Engineer: The target is a ferredoxin from the Terrabacteria group: MKTLEELKKLRDESLKKMTMRHVKDGFRIQVGMGTCGIASGARPILNAFLEQVEFHDLKNVTVTQVGCMGECAYEPMAELIDESGQSYIYCSLTIPMVREIVDKHIINHQPVHRYLLANRKGA

The starting binder is a nanobody: QLQLVESGGGLVQAGGSLRLSCTASGSTSIMGWFRQGPGKEREFVAYIHVSLGDTYYADSVKGRFTISRDNAKNTLYLQMNSLKSEDTAVYYCAAIYYDGDRIRKVWGKGTRVTVSS

Structure prediction before any mutation:
Amino acid sequence: MKTLEELKKLRDESLKKMTMRHVKDGFRIQVGMGTCGIASGARPILNAFLEQVEFHDLKNVTVTQVGCMGECAYEPMAELIDESGQSYIYCSLTIPMVREIVDKHIINHQPVHRYLLANRKGA
Amino acid sequence: QLQLVESGGGLVQAGGSLRLSCTASGSTSIMGWFRQGPGKEREFVAYIHVSLGDTYYADSVKGRFTISRDNAKNTLYLQMNSLKSEDTAVYYCAAIYYDGDRIRKVWGKGTRVTVSS
């Protein structure tokens, strides 16, 4: 039989999971899955983000698919939106880049500026 | 459900070496190691992307630990060299695998490593 303290702990852990589903203070990752993105390998990129979120147990991070992001020459692309609503668009993504973005930007809150569209477009 | 079986932990002198193994019962996408020292939170050690072979290490173990995998045996290895007392921990194997379209994480039971001075 579980003690009262054990039952409170289980309840608190369940509530924590429920509140994390309402991502108010976390990252939103949106992977471009338009026709150009899919042809450029967007599915492996989507899976890489999902794998990293699960492996590192990143509870405040959601990963979703969106349509064309309007820059076919720079696909695969993903938009990261932080808790303040600030947007970061990453482009020409590879699986190693996804890992670095998750480690530096999401886990350690340091954007990887050299991978951003704004810094790569027109290079 | 996918299962992970670790082995290779033990007692070793500071400066020594030890090799951990972790065998998976099925296909995995990522395999890696975490560790939990006495009175500490569990921390990431290293992982390998199974299909690509890319490896990643925590800063605290870079240059001393090497992660590798034998694909034929579904077995992950962690070669630990130049061991320090700070490396004393229970080492846990972890893996990411796909259950249909769902991504799942599984843990091993852990193997204890003690580094004596």

Where do they meet?

Analyst: On a mostly helical patch of the target, spanning N47 to D57 and I95 to R99. Binder I30, F34, F44, Y47, I96 and K105 surround target F55. Numbering is sequential, without an antibody scheme. Structures and outcomes alike are computed, not measured, with each effect coming from a comparison of predicted interfaces.

Engineer: Taking that nanobody as the parent sequence, what do I30->Y and Y98->K do?

Analyst: I30 rests on target F55, while Y98 lies against target E51 and hydrogen-bonds to it. The predicted effect is strongly negative, with no reliable pose. Lysine could complement glutamate's charge, but probably cannot replace the ring's broad surface, and tyrosine may crowd position 30.

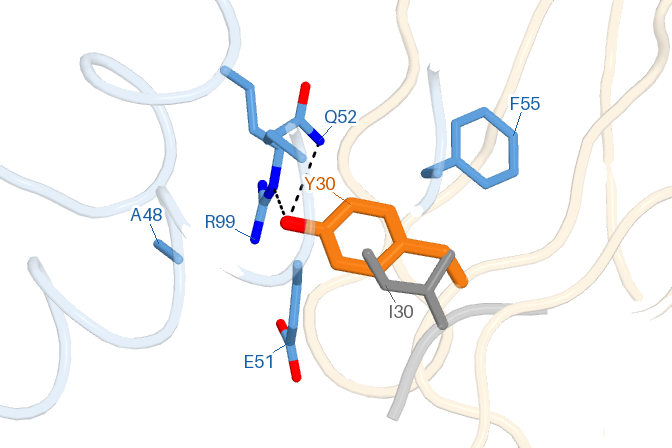
I30->Y near target E51, Q52 and F55, with the old side chain gray, the new one orange and target residues blue. The close-ups each come from a single predicted structure, whose polar contacts are dashed; the text goes by what most predictions agree on, which may be fewer bonds.

Engineer: What about S29->Y with I96->P?

Analyst: S29 hydrogen-bonds to target E51, and I96 sits against target E54 and F55. This variant ranks far lower and cannot be placed with confidence. Tyrosine may be too long to reproduce serine's bond, and proline may distort the backbone.

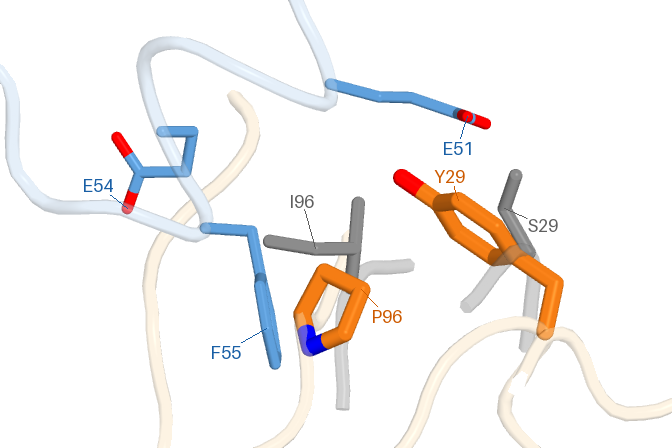
S29->Y and I96->P beside target E51, E54 and F55.

Engineer: And Y56->I with K105->Y?

Analyst: Y56 leans on target R99. K105 lies along target E54 and F55, hydrogen-bonding to the F55 backbone. The predicted effect is large and negative. No dependable complex emerges, but losing lysine's flexible reach to that backbone is one plausible cause.

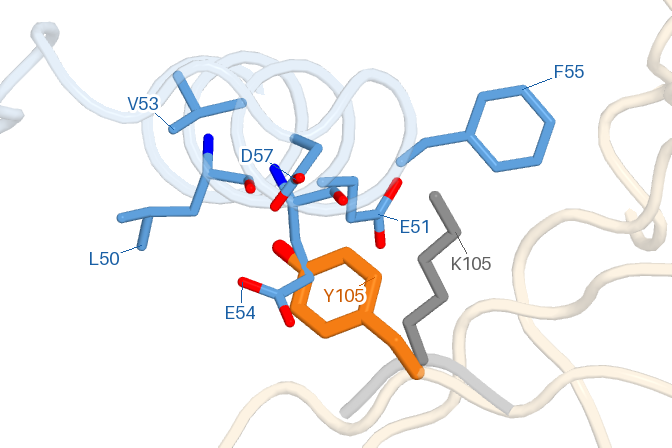
K105->Y overlaid on the parent's pose, near target E54, F55 and D57.

Engineer: How do G32->F and K105->R fare?

Analyst: G32 only grazes target F55, the residue whose backbone K105 holds. The pair ranks much lower, and its placement is uncertain. Arginine keeps the charge, so I suspect there is no room for a ring at 32, though the mutations are not separated.

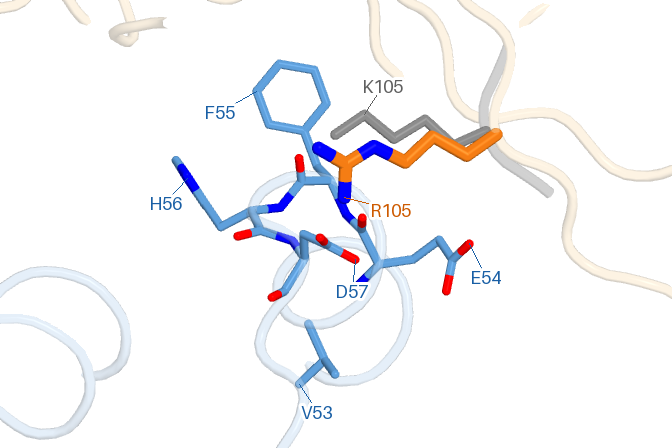
K105->R overlaid on the parent's pose, near target E54, F55 and D57.

Engineer: What happens with Y98->W and I103->P?

Analyst: Y98 engages target E51, and I103 touches target L50 and E54. The predicted effect is positive, and this variant becomes the parent sequence. W98 keeps the E51 hydrogen bond and also covers target N47 and L50, while P103 meets L50, E51 and E54. Elsewhere, binder D54 reaches target R99, and K105 gains a backbone hydrogen bond with target E54. The larger ring probably covers the helix better, and proline may steady the loop, but their shares are unknown.

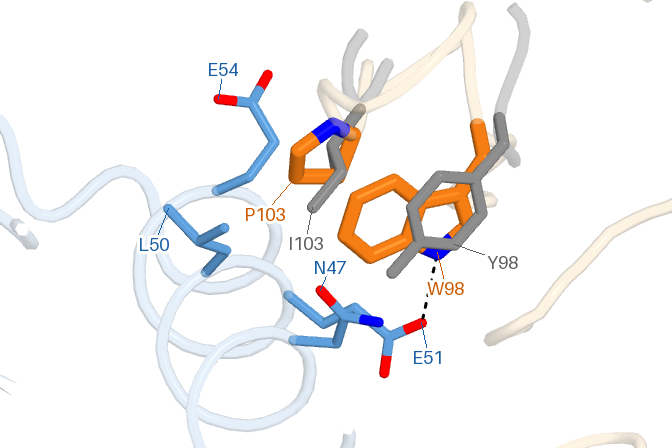
Y98->W and I103->P beside target N47, L50, E51 and E54.

Engineer: From there, what about I30->R and G32->V?

Analyst: I30 now contacts target E51 and F55, with G32 at the edge of F55. The variant ranks far lower, without a trustworthy pose. A charge or a branched side chain may fit poorly so close to that nonpolar ring.

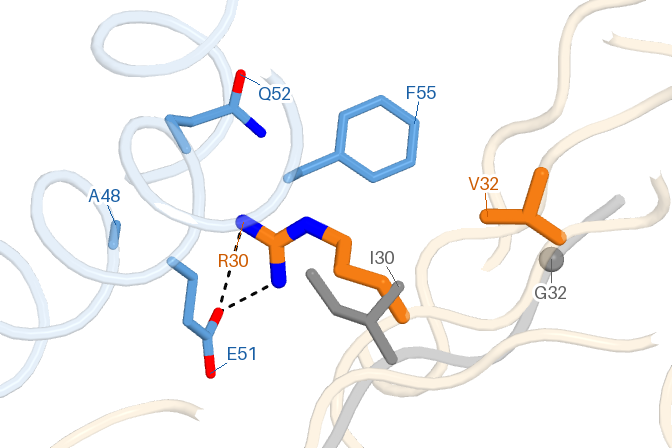
I30->R and G32->V near target E51, Q52 and F55.

Engineer: And G32->E with P103->Y?

Analyst: G32 skims target F55, and P103 lies on target L50, E51 and E54. Here the predicted effect is sharply negative, and the arrangement is unresolved. Glutamate might bury a charge beside F55, while tyrosine could reshape the loop.

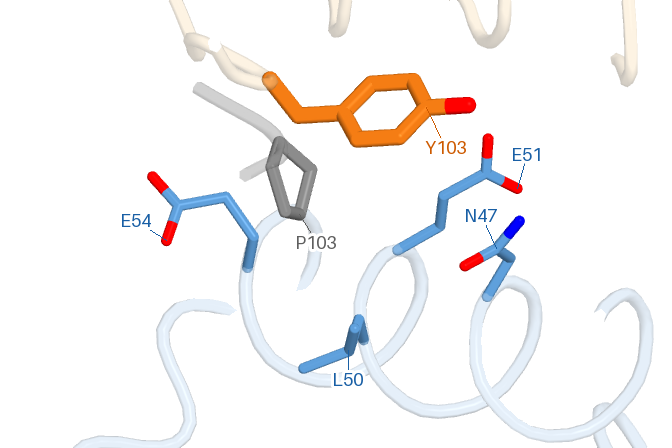
P103->Y overlaid on the parent's pose, near target L50, E51 and E54.

Engineer: What do G53->S and D101->Y change?

Analyst: Neither binder residue touches the target consistently. The ranking is essentially unchanged, so the parent sequence stays. The replacements make no lasting contact either, which probably explains the tolerance, although W98 loses its contact with target L50.

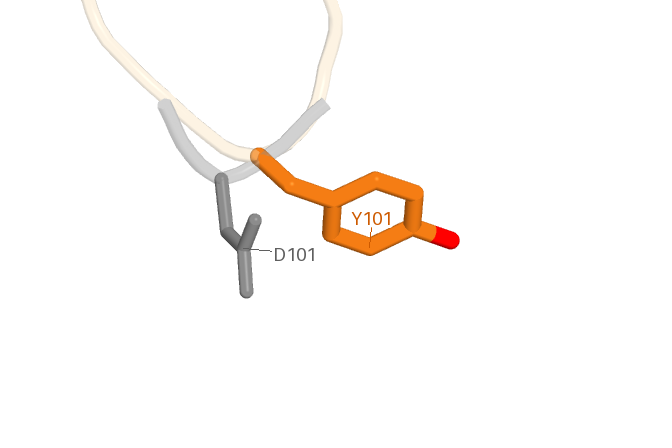
D101->Y, with no target residue close enough to draw.

Engineer: How about S29->N with I96->R?

Analyst: S29 bonds to target E51, and I96 presses against target E54 and F55. This ranks far below the parent sequence, with no convincing pose. Despite the nearby acidic residues, arginine may be too long and polar for the space beside F55. Asparagine could also disturb the E51 bond.

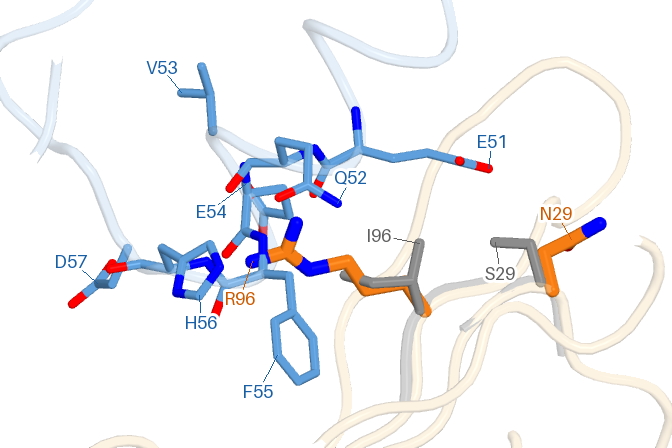
S29->N and I96->R overlaid on the parent's pose, near target E51, E54 and F55.

Engineer: And I96->V with P103->I?

Analyst: I96 contacts target E54 and F55, and P103 target L50, E51 and E54. The predicted effect is neutral, and neither mutation is kept. V96 adds E51, and I103 touches what proline did. K105 picks up target D57 but loses its backbone bond with E54, so the changes may offset each other.

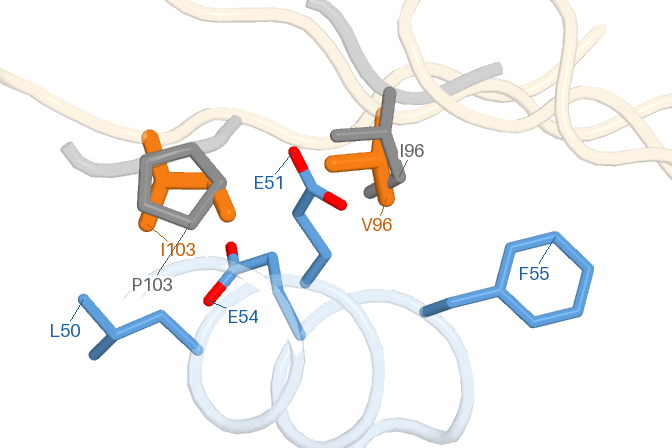
I96->V and P103->I beside target L50, E51, E54 and F55.

Engineer: What of H49->N with I96->R?

Analyst: H49 lightly brushes target E51 and R99, while I96 adjoins target E54 and F55. The predicted effect is heavily negative, leaving the pose in doubt. Both variants carrying R96 fall far, which suggests arginine is the problem without isolating it.

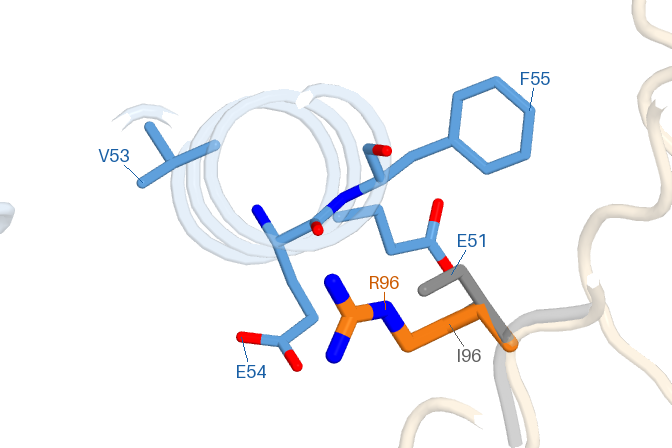
I96->R overlaid on the parent's pose, near target E51, E54 and F55.

Engineer: And H49->L with I96->V?

Analyst: The starting contacts are the same: H49 faintly at target E51 and R99, I96 on target E54 and F55. This variant ranks higher and becomes the parent sequence, retaining W98 and P103. V96 contacts E51, E54 and F55, while L49 just grazes target Q52 and I95. Binder Y56 settles against R99, binder D54 loses its packing and salt bridge there, and F44 leaves target H56. Leucine may help indirectly by rearranging its neighbours, but the contacts do not clearly explain the gain.

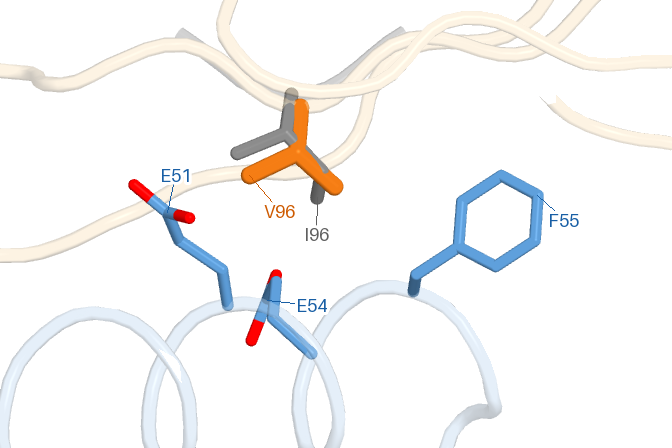
I96->V beside target E51, E54 and F55.

Engineer: What follows from D54->K and Y56->G?

Analyst: Binder D54 scarcely reaches target P96, whereas Y56 lies against target R99 and hydrogen-bonds to it. The variant ranks much lower and has no reliable placement. Glycine removes the whole side chain holding R99, and lysine may repel that arginine.

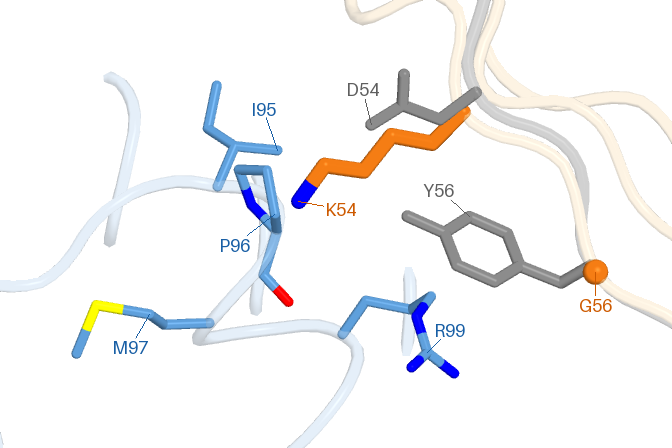
D54->K and Y56->G overlaid on the parent's pose, near target I95, P96 and R99.

Engineer: How do L52->I and P103->V compare?

Analyst: In this parent sequence, L52 rests on target I95 and P103 on target L50. The ranking is about level, so neither mutation carries forward. I52 only brushes target I95 and P96, V103 meets target L50, E51 and E54, and K105 loses its backbone bond with E54. Both positions seem to tolerate similar nonpolar side chains.

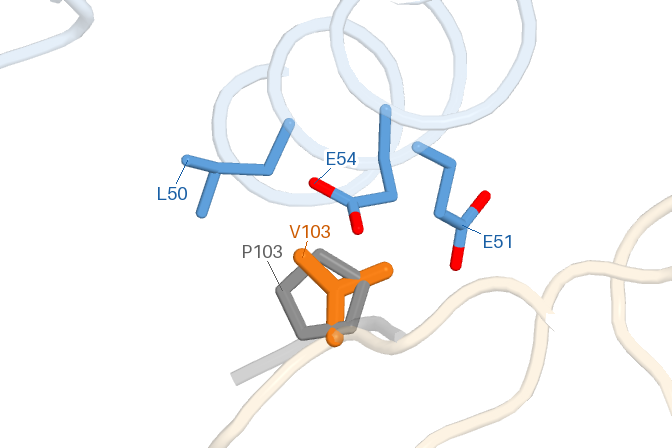
P103->V beside target L50, E51 and E54.

Engineer: What about G32->M and W98->T?

Analyst: G32 borders target F55, and W98 spans target N47, L50 and E51, bonding to E51. A large negative effect is predicted, with no credible pose. Threonine probably cannot cover that stretch of helix, and methionine may crowd F55.

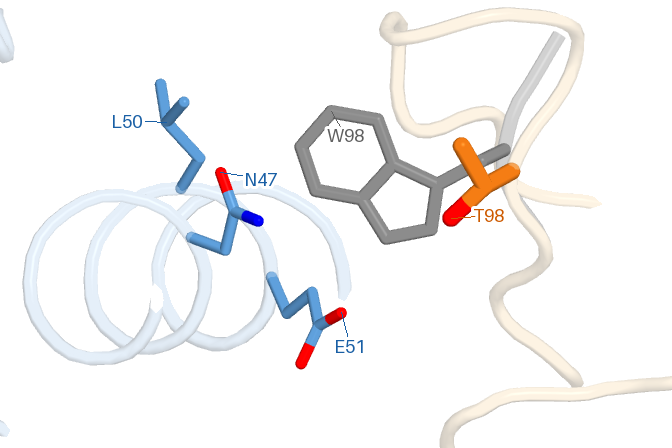
W98->T overlaid on the parent's pose, near target N47, L50 and E51.

Engineer: And Y47->R with L49->W?

Analyst: Y47 hydrogen-bonds to target Q52 and contacts target F55 and R99. L49 skirts target Q52 and I95. The variant ranks lower. R47 keeps F55, hydrogen-bonds to target H56 and forms a salt bridge with target D103, while W49 lies against target E51, Q52 and R99. Binder D54 pairs with R99, and Y56 shifts from R99 to target D103. These new contacts apparently do not make up for the original tyrosine arrangement.

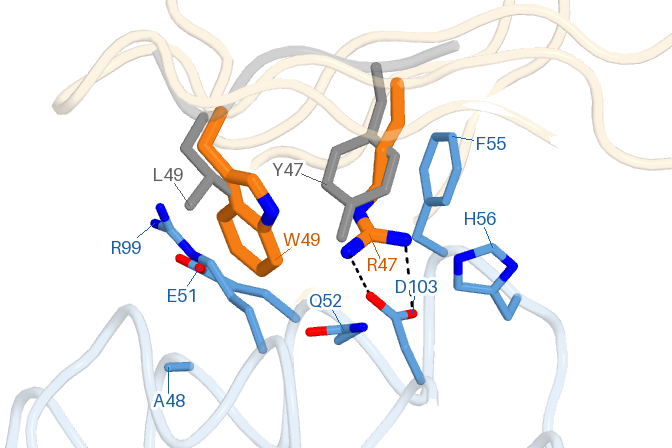
Y47->R and L49->W among target Q52, F55, H56, R99 and D103.

Engineer: What do V96->I and K105->N do?

Analyst: V96 touches target E51, E54 and F55. K105 lies along E54 and F55, makes backbone hydrogen bonds with both, and forms a salt bridge with target D57. The predicted effect is strongly negative. The binder adopts a different pose, where I96 touches only E54 and N105 has no steady partner. Earlier parent sequences accommodate I96, so losing the long, charged lysine is the likelier cause.

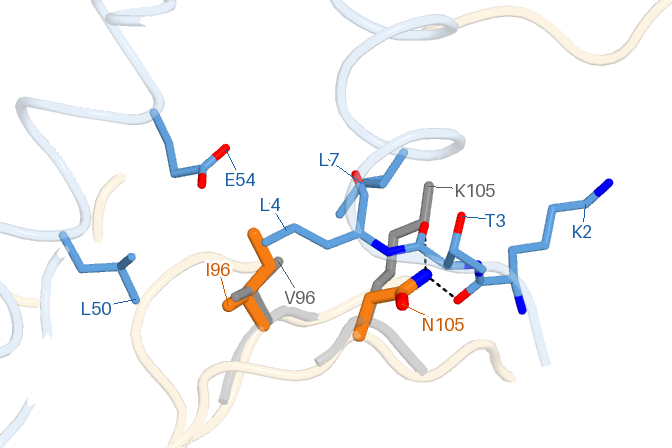
V96->I and K105->N, with the parent overlaid on the variant, near target L4, L7, L50 and E54.

Engineer: And W98->L with P103->Q?

Analyst: W98 covers target N47, L50 and E51, and P103 shares L50. The pair ranks far lower, with no well-defined complex. Leucine lacks tryptophan's flat face and hydrogen-bond donor, and glutamine may loosen the loop, so either could contribute.

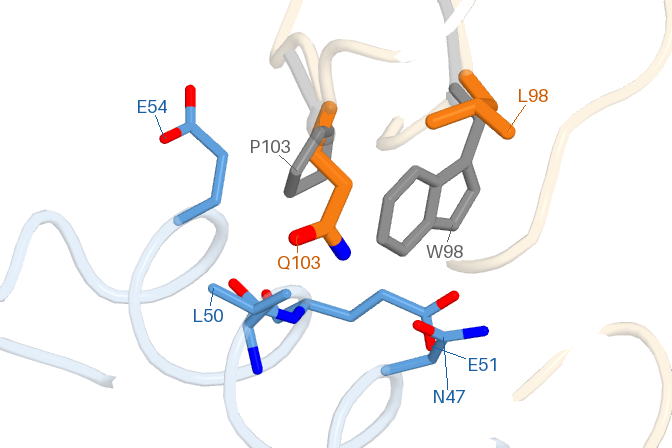
W98->L and P103->Q overlaid on the parent's pose, near target N47, L50, E51 and E54.

Engineer: Which design ranks highest overall?

Analyst: The one carrying H49->L, I96->V, Y98->W and I103->P, which ranks far above the start and has a confidently predicted interface: QLQLVESGGGLVQAGGSLRLSCTASGSTSIMGWFRQGPGKEREFVAYILVSLGDTYYADSVKGRFTISRDNAKNTLYLQMNSLKSEDTAVYYCAAVYWDGDRPRKVWGKGTRVTVSS

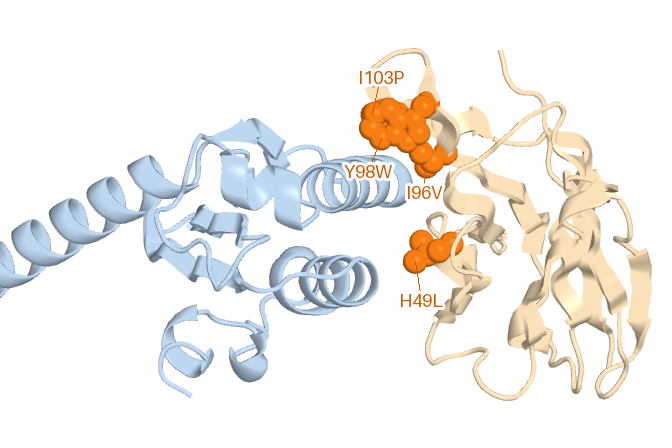
The whole final complex, with the target pale blue, the binder pale orange and side chains that differ from the start as orange spheres.

Engineer: So what does this target want from a binder?

Analyst: The predictions favor a snug, largely nonpolar enclosure for target F55, built from binder I30, F34, F44, Y47 and valine or isoleucine at 96. Along the same helix, they favor a broad aromatic at binder 98 that joins S29 in hydrogen-bonding to target E51, plus proline, valine or isoleucine at 103 against target L50. Binder K105 supplies reach and charge for target E54, F55 and D57. Binder Y47 and Y56 hold target R99, with L49 nearby and L52 on target I95.

They disfavor variants that replace G32 or K105, put arginine or proline at 96, enlarge S29 or I30, or remove the rings at 47, 56 or 98. Because the mutations come in pairs, each single-position preference remains an inference.